# Changes to an antibody Fv against Thermus thermophilus IF-1

The surface covered by this antibody Fv consisted of an exposed loop carrying a tyrosine between prolines, hydrophobic side chains on the neighbouring strands, and a charged N-terminal stretch. It belonged to translation initiation factor IF-1 from Thermus thermophilus. All structures and binding effects here were computed, not measured.

Target: MAKEKDTIRTEGVVTEALPNATFRVKLDSGPEILAYISGKMRMHYIRILPGDRVVVEITPYDPTRGRIVYRK

Starting Fv: VH: QVQLVQSGAEVKKPGASVKVSCKASGYIFPYGPANWMRQAPGQGLEWMGWITSLVNATTYADKFQGRVTFTLDTSISTAYMELSRLRSDDTAVYYCARIGLDGGKLISYWGQGTLVTVSS VL: DVVMTQSPLSLPVTLGQPASISCRSSQSLLDDDGKDRLHWYLQKPGQSPQLLIYLASNRASGVPDRFSGSGSGTDFTLKISRVEAEDVGVYYCMQTFSIRVTFGQGTKLEIK

The predicted pose of the binder on its target:
């Protein structure tokens, strides 16, 4: 059984693509974070480019590390 | 150096409300969460919830949902916790804390605590 | 919520002897970066809690090296190699894997 992890979903805009499927995302709340794409998005070959609007999962206790779960 | 300074002790009657402040001085971490905990006399630590401006979000522990409100005034680096409809079992020391990873290290700053006594 | 269970709840120790405290969580605290979101605190009498160990095994700044943390997943241990008088207080494990923080019940360490 997969372990459950509570997260918060928020939106932002990708500002930079980085190596290894990581990205800088400017959150609507103001800060910029590092985020990586979800395994589900990798399996579906979803491409993320600077300027894309994304949904990111974060935890408040490690806000510098997010997971992109959806491209709008 | 970072310090969290809380407002002073309060004595309240049942049915009243209390509002505790928590001011951060020194380094400001405006997007990290402000956590609130309490500790009844002789009891363990109990998490009440947190508020963060990182994503403009607040979470309350289920036990306090509907009675507690957190607010944050980032202009003066101060978090507030308000607990309403007080009863005698709300007598406790209330703590604010900034807890989160920064550069792979956990920062953990706690206020000095605020004793709230609820008695008739 | 993630349930955190400590044992023992009361720990009388002879000065200079080792002490060991266990913490078990109701689900894995191991995150996708390979680090367990489990931390240990000490609350000395009359004081606010202070961080001892973060991410299961890292000592916080200023914490003596007689304190060590170990474990992964659901089972964690705090060890004190030689108990000193200043170690008296209540020890808590705390998890930040969930957005809803939970604490263990606390372990009261006393010198007997």

HC and LC mark the binder's heavy and light chains, numbered sequentially along each. Residues without a prefix are the target's. Each candidate was built on the incumbent, the best design up to that point, and compared with it.

## Phenylalanine in place of HC Leu101, histidine in place of LC Ile99

HC Leu101 shared a backbone hydrogen bond with Tyr61 and touched Asp62, while LC Ile99 lay against Asp6 and Pro60. With both changes, binding was expected to decrease relative to the incumbent. The histidine hydrogen-bonded to Asp6 and the phenylalanine met Tyr61, but HC Val55 lost Ile8 and Thr10, so local gains may have cost packing elsewhere.

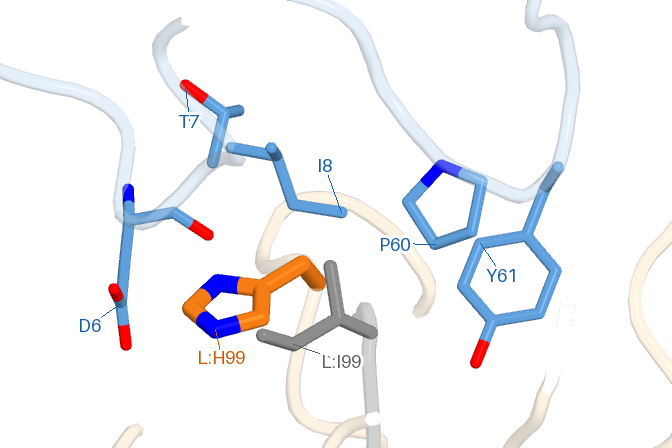
Histidine in place of LC Ile99 near Asp6 and Pro60, with the old side chain gray, the new one orange and target residues blue. These views use one predicted model apiece and draw its polar contacts as dashes; some don't hold up in repeat predictions, and the text doesn't count them.

## Glutamine in place of LC Ser28

The serine only grazed Lys3. The variant's predicted grip neither tightened nor loosened, and the incumbent stayed. Glutamine rested against Lys3, probably too peripheral a contact to matter.

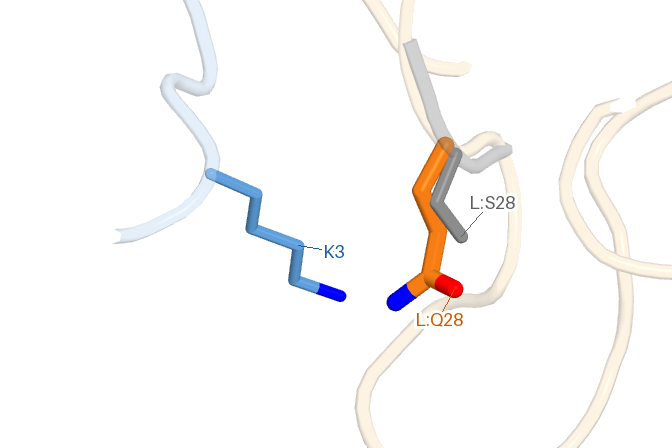
Glutamine in place of LC Ser28 beside Lys3, with the old binder overlaid on the new pose.

## Threonine in place of HC Ser53, serine in place of LC Val101

HC Ser53 brushed Ser29, and LC Val101 sat against Tyr61. With these changes, the complex was predicted to be more stable, and this candidate became the incumbent. The threonine made no lasting contact, but LC Ser101 and HC Trp47 both hydrogen-bonded to Tyr61, suggesting a better home for its hydroxyl.

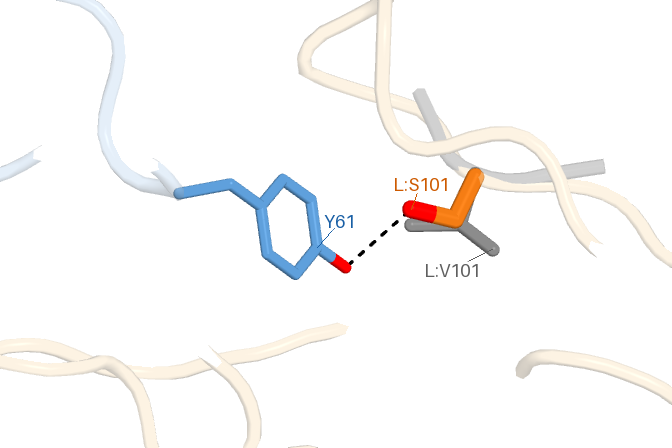
Serine in place of LC Val101 beside Tyr61.

## Tyrosines in place of LC Arg37 and LC Thr96

LC Arg37 formed a salt bridge with Asp62, close to the like-charged Arg65, and LC Thr96 touched Tyr61. The predicted hold was far looser. The binder could not be placed reliably, so crowding by two large rings was only a guess.

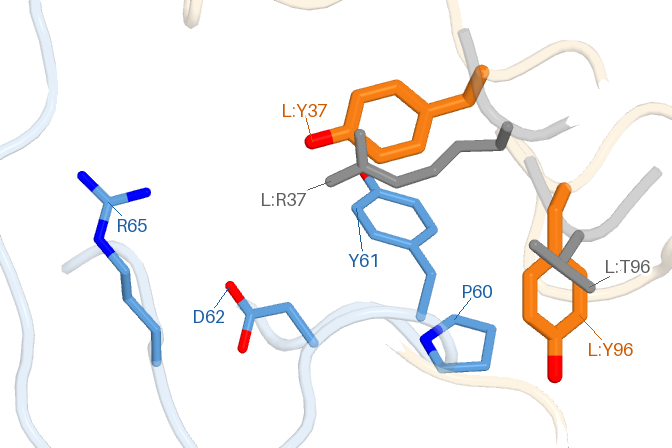
Tyrosines in place of LC Arg37 and LC Thr96 near Tyr61, Asp62 and Arg65.

## Glutamine in place of LC Asp32

The aspartate paired with Lys5 and Arg65 and hydrogen-bonded to Tyr36. Glutamine was expected to leave affinity intact, and was not adopted. It kept only the Tyr36 bond, so those salt bridges seemed dispensable.

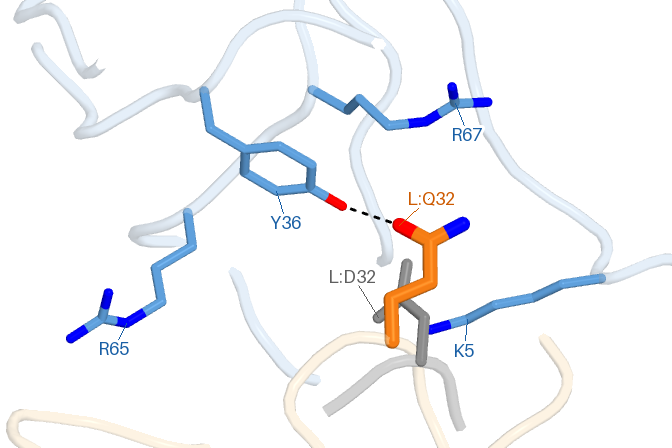
Glutamine in place of LC Asp32 among Lys5, Tyr36, Arg65 and Arg67.

## Valine in place of LC Ser101

The serine touched Tyr61 and hydrogen-bonded to it. This reversion was predicted to lose a little affinity, so serine stayed. Valine kept the packing, but Tyr61 lost its bonds to this position and HC Trp47, which suggested a modest benefit from polar partners.

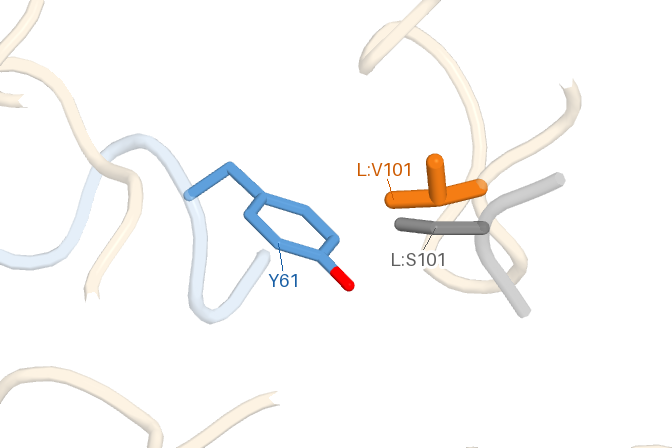
Valine in place of LC Ser101 beside Tyr61.

## Tryptophan in place of HC Leu54, glutamate in place of LC Ser28

HC Leu54 nestled among Leu27, Pro31, Ile58 and Pro63, while LC Ser28 had no stable contact. Binding of this variant was expected to decrease. Tryptophan reached Ile33 and the Pro63 backbone but gave up Leu27 and Ile58, perhaps fitting that patch less snugly. Glutamate hardly reached Lys3.

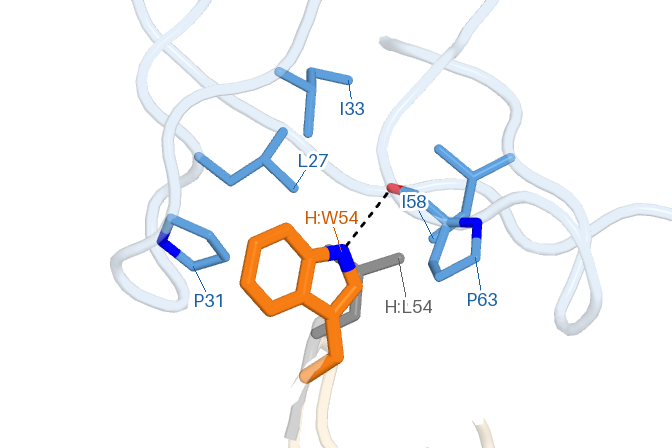
Tryptophan in place of HC Leu54 among Leu27, Pro31, Ile33, Ile58 and Pro63.

## Glycine in place of LC Asp31

The aspartate made a salt bridge with Lys5. The modelled grip neither tightened nor loosened, and the incumbent stood. Glycine made no consistent contact, suggesting that the bridge added little, as is common when water competes.

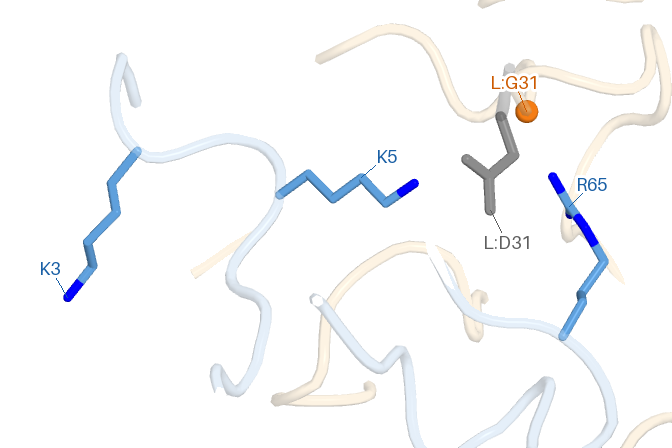
Glycine in place of LC Asp31 near Lys3, Lys5 and Arg65.

## Tyrosine in place of LC Arg37, histidine in place of LC Ile99

The arginine paired with Asp62, and the isoleucine touched Asp6 and Pro60. With both replaced, the complex was computed to be less stable. Histidine again hydrogen-bonded to Asp6, but tyrosine only skimmed Asp62. The lost salt bridge may have contributed.

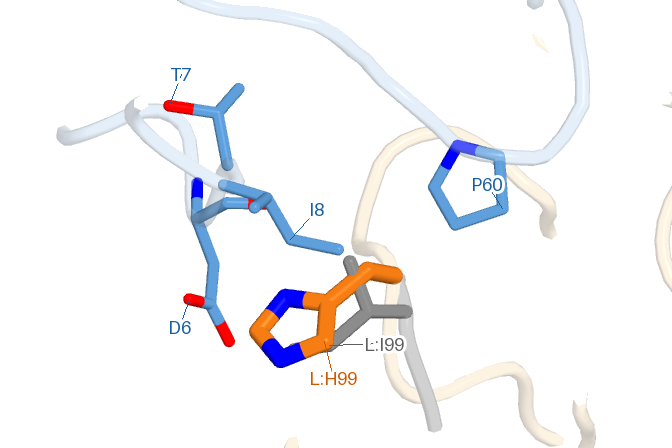
Histidine in place of LC Ile99 near Asp6, Thr7, Ile8 and Pro60.

## Methionine in place of HC Trp50, threonine in place of HC Val55

HC Trp50 covered Ile8, Pro60 and Tyr61, and HC Val55 met Ile8, Thr10 and Ile58. The predicted hold was neither tighter nor looser, and neither change was kept. Methionine retained only Pro60 and threonine made glancing contacts, though HC Thr52 picked up Ile8, possibly compensating.

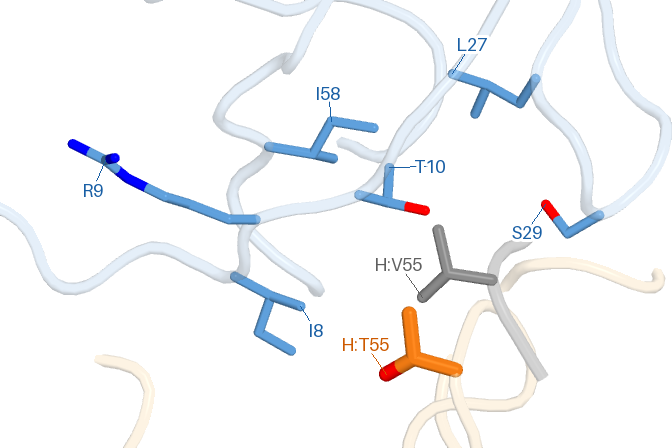
Threonine in place of HC Val55 near Ile8, Thr10 and Ile58.

## Phenylalanine in place of HC Ala57, histidine in place of LC Ile99

HC Ala57 just reached Ile8, and LC Ile99 lay on Asp6 and Pro60. The pair of changes was expected to lower affinity. Phenylalanine gained Ile8 as HC Trp50 lost it, and histidine engaged Asp6 without Pro60. Every candidate with this histidine had fallen behind, which cast suspicion on it, although it was never tested alone.

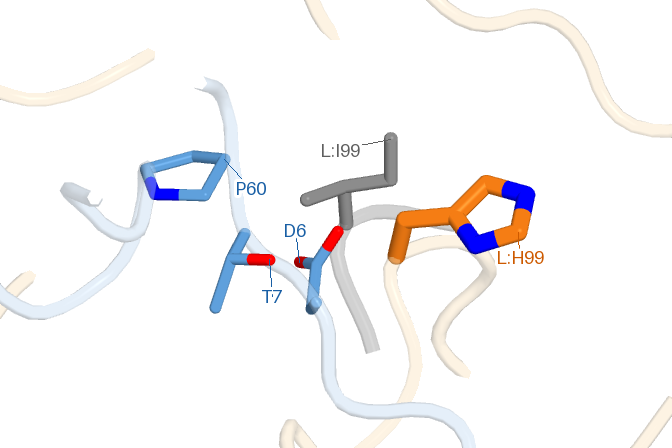
Histidine in place of LC Ile99 near Asp6, Thr7 and Pro60.

## Phenylalanine in place of HC Gly100, histidine in place of LC Asp31

HC Gly100 scarcely met Tyr61, and LC Asp31 paired with Lys5. This variant was predicted to gain a great deal of affinity and became the incumbent. Phenylalanine lay against Tyr61 and Pro63, while histidine merely brushed Tyr36. Aromatic rings stack well on tyrosine and proline, making that packing a plausible explanation, but neither change was isolated.

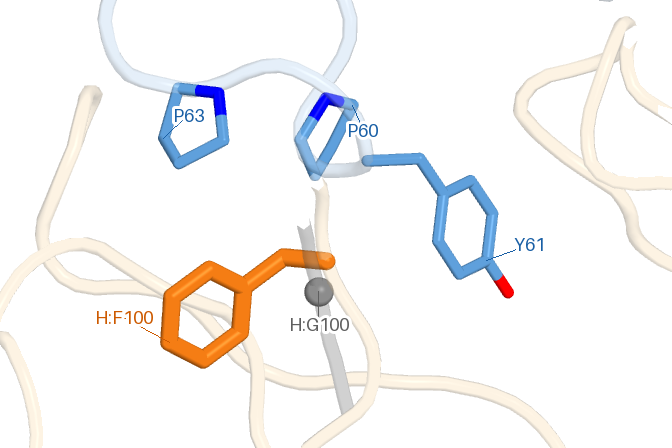
Phenylalanine in place of HC Gly100 beside Pro60, Tyr61 and Pro63.

## Leucine in place of HC Asp102

The aspartate grazed Thr64. With leucine there, binding was expected to increase, and the change was carried forward. Leucine also only grazed Thr64, so the contacts did not explain the gain. Removing a charge may have made the interface edge easier to strip of water.

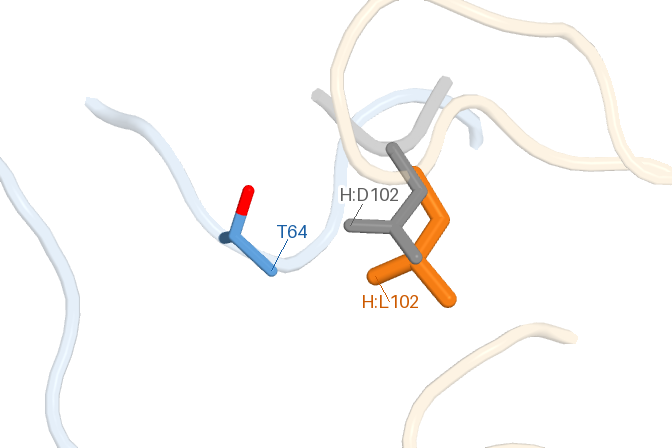
Leucine in place of HC Asp102 beside Thr64.

## Tyrosines in place of HC Pro33 and LC Phe97

HC Pro33 rested on Pro60 and Tyr61, and LC Phe97 on Asp6. The predicted grip loosened sharply. HC Tyr33 kept only Pro60, LC Tyr97 nearly lost Asp6, and HC Phe29 came away from Pro63 and Thr64. The extra bulk may have displaced the first heavy-chain loop.

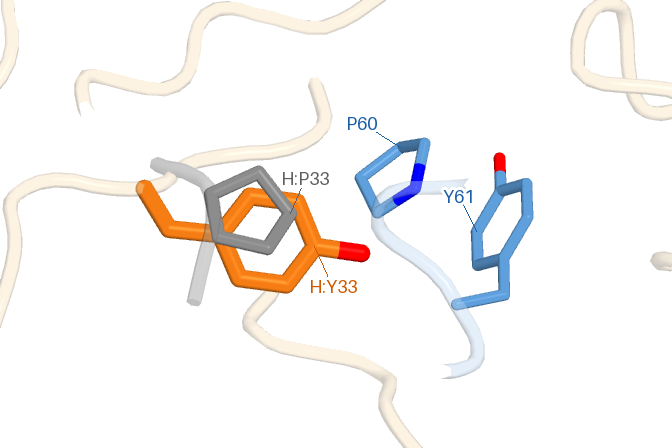
Tyrosine in place of HC Pro33 beside Pro60 and Tyr61.

## Serine in place of HC Phe29

The phenylalanine covered Pro63 and Thr64. With serine, the complex was predicted to be far less stable. Serine held neither residue and no other contacts shifted, pointing to the ring's packing, and perhaps its support of its own loop.

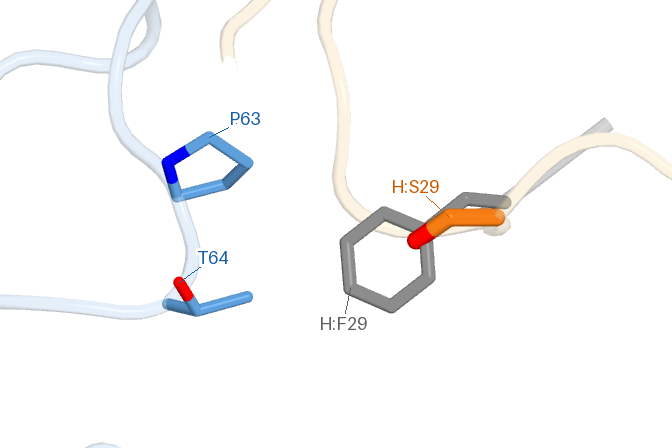
Serine in place of HC Phe29 near Pro63 and Thr64.

## Serine in place of HC Phe29, asparagine in place of HC Pro33

Together, the old residues touched Pro60, Tyr61, Pro63 and Thr64. The computed hold was looser, though less drastically than with serine alone. Asparagine hydrogen-bonded to the Pro60 backbone and HC Tyr31 moved onto Pro63 and Thr64, perhaps partly replacing the missing ring.

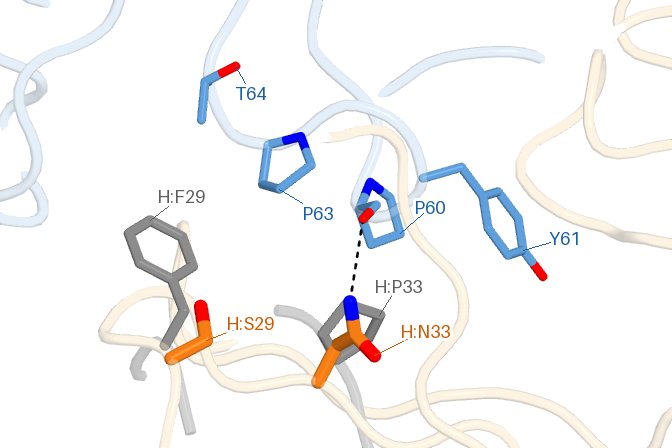
Serine in place of HC Phe29 and asparagine in place of HC Pro33 near Pro60, Tyr61, Pro63 and Thr64.

## Histidine in place of LC Ser98

The serine hydrogen-bonded to the Lys5 backbone. Histidine was expected to lower affinity. It bonded to Asp6 instead, while LC Ile99 lost Ile8 and HC Thr52 lost Pro60, so the larger side chain probably disturbed nearby packing.

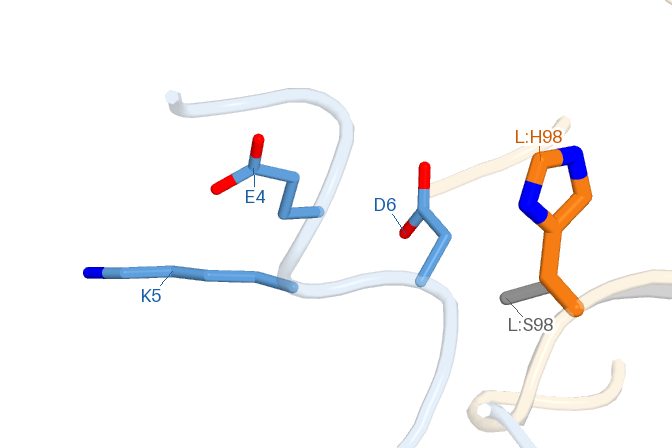
Histidine in place of LC Ser98 near Glu4, Lys5 and Asp6.

## The final design

The best design, predicted to bind far better than the start, carried HC Thr53, HC Phe100, HC Leu102, LC His31 and LC Ser101.

Final Fv: VH: QVQLVQSGAEVKKPGASVKVSCKASGYIFPYGPANWMRQAPGQGLEWMGWITTLVNATTYADKFQGRVTFTLDTSISTAYMELSRLRSDDTAVYYCARIFLLGGKLISYWGQGTLVTVSS VL: DVVMTQSPLSLPVTLGQPASISCRSSQSLLHDDGKDRLHWYLQKPGQSPQLLIYLASNRASGVPDRFSGSGSGTDFTLKISRVEAEDVGVYYCMQTFSIRSTFGQGTKLEIK

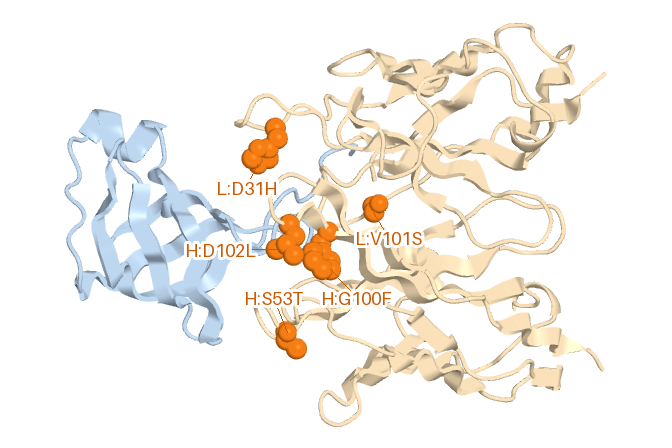
The final complex, with the target pale blue, the binder pale orange and changed side chains as orange spheres.

## What this target wanted from a binder

The predictions favored enclosing the loop from Pro60 to Thr64. An aromatic ring at HC Phe29 had the clearest support, and HC Phe100 arrived with the largest gain. Compact residues such as HC Pro33, LC Thr96 and LC Ser101 appeared to suit Tyr61, although the serine's hydrogen bond came and went. Leucine beat aspartate at HC position 102, and serine beat histidine at LC position 98. Paired changes also argued, less directly, for keeping aliphatic HC Leu54 and LC Ile99, and positive LC Arg37 opposite Asp62.

The predictions disfavored tyrosines at HC position 33 and LC position 96, each tried only in a pair, and new hydrogen bonds to Asp6 that came with lost contacts elsewhere. They were largely indifferent to the salt bridges with Lys5.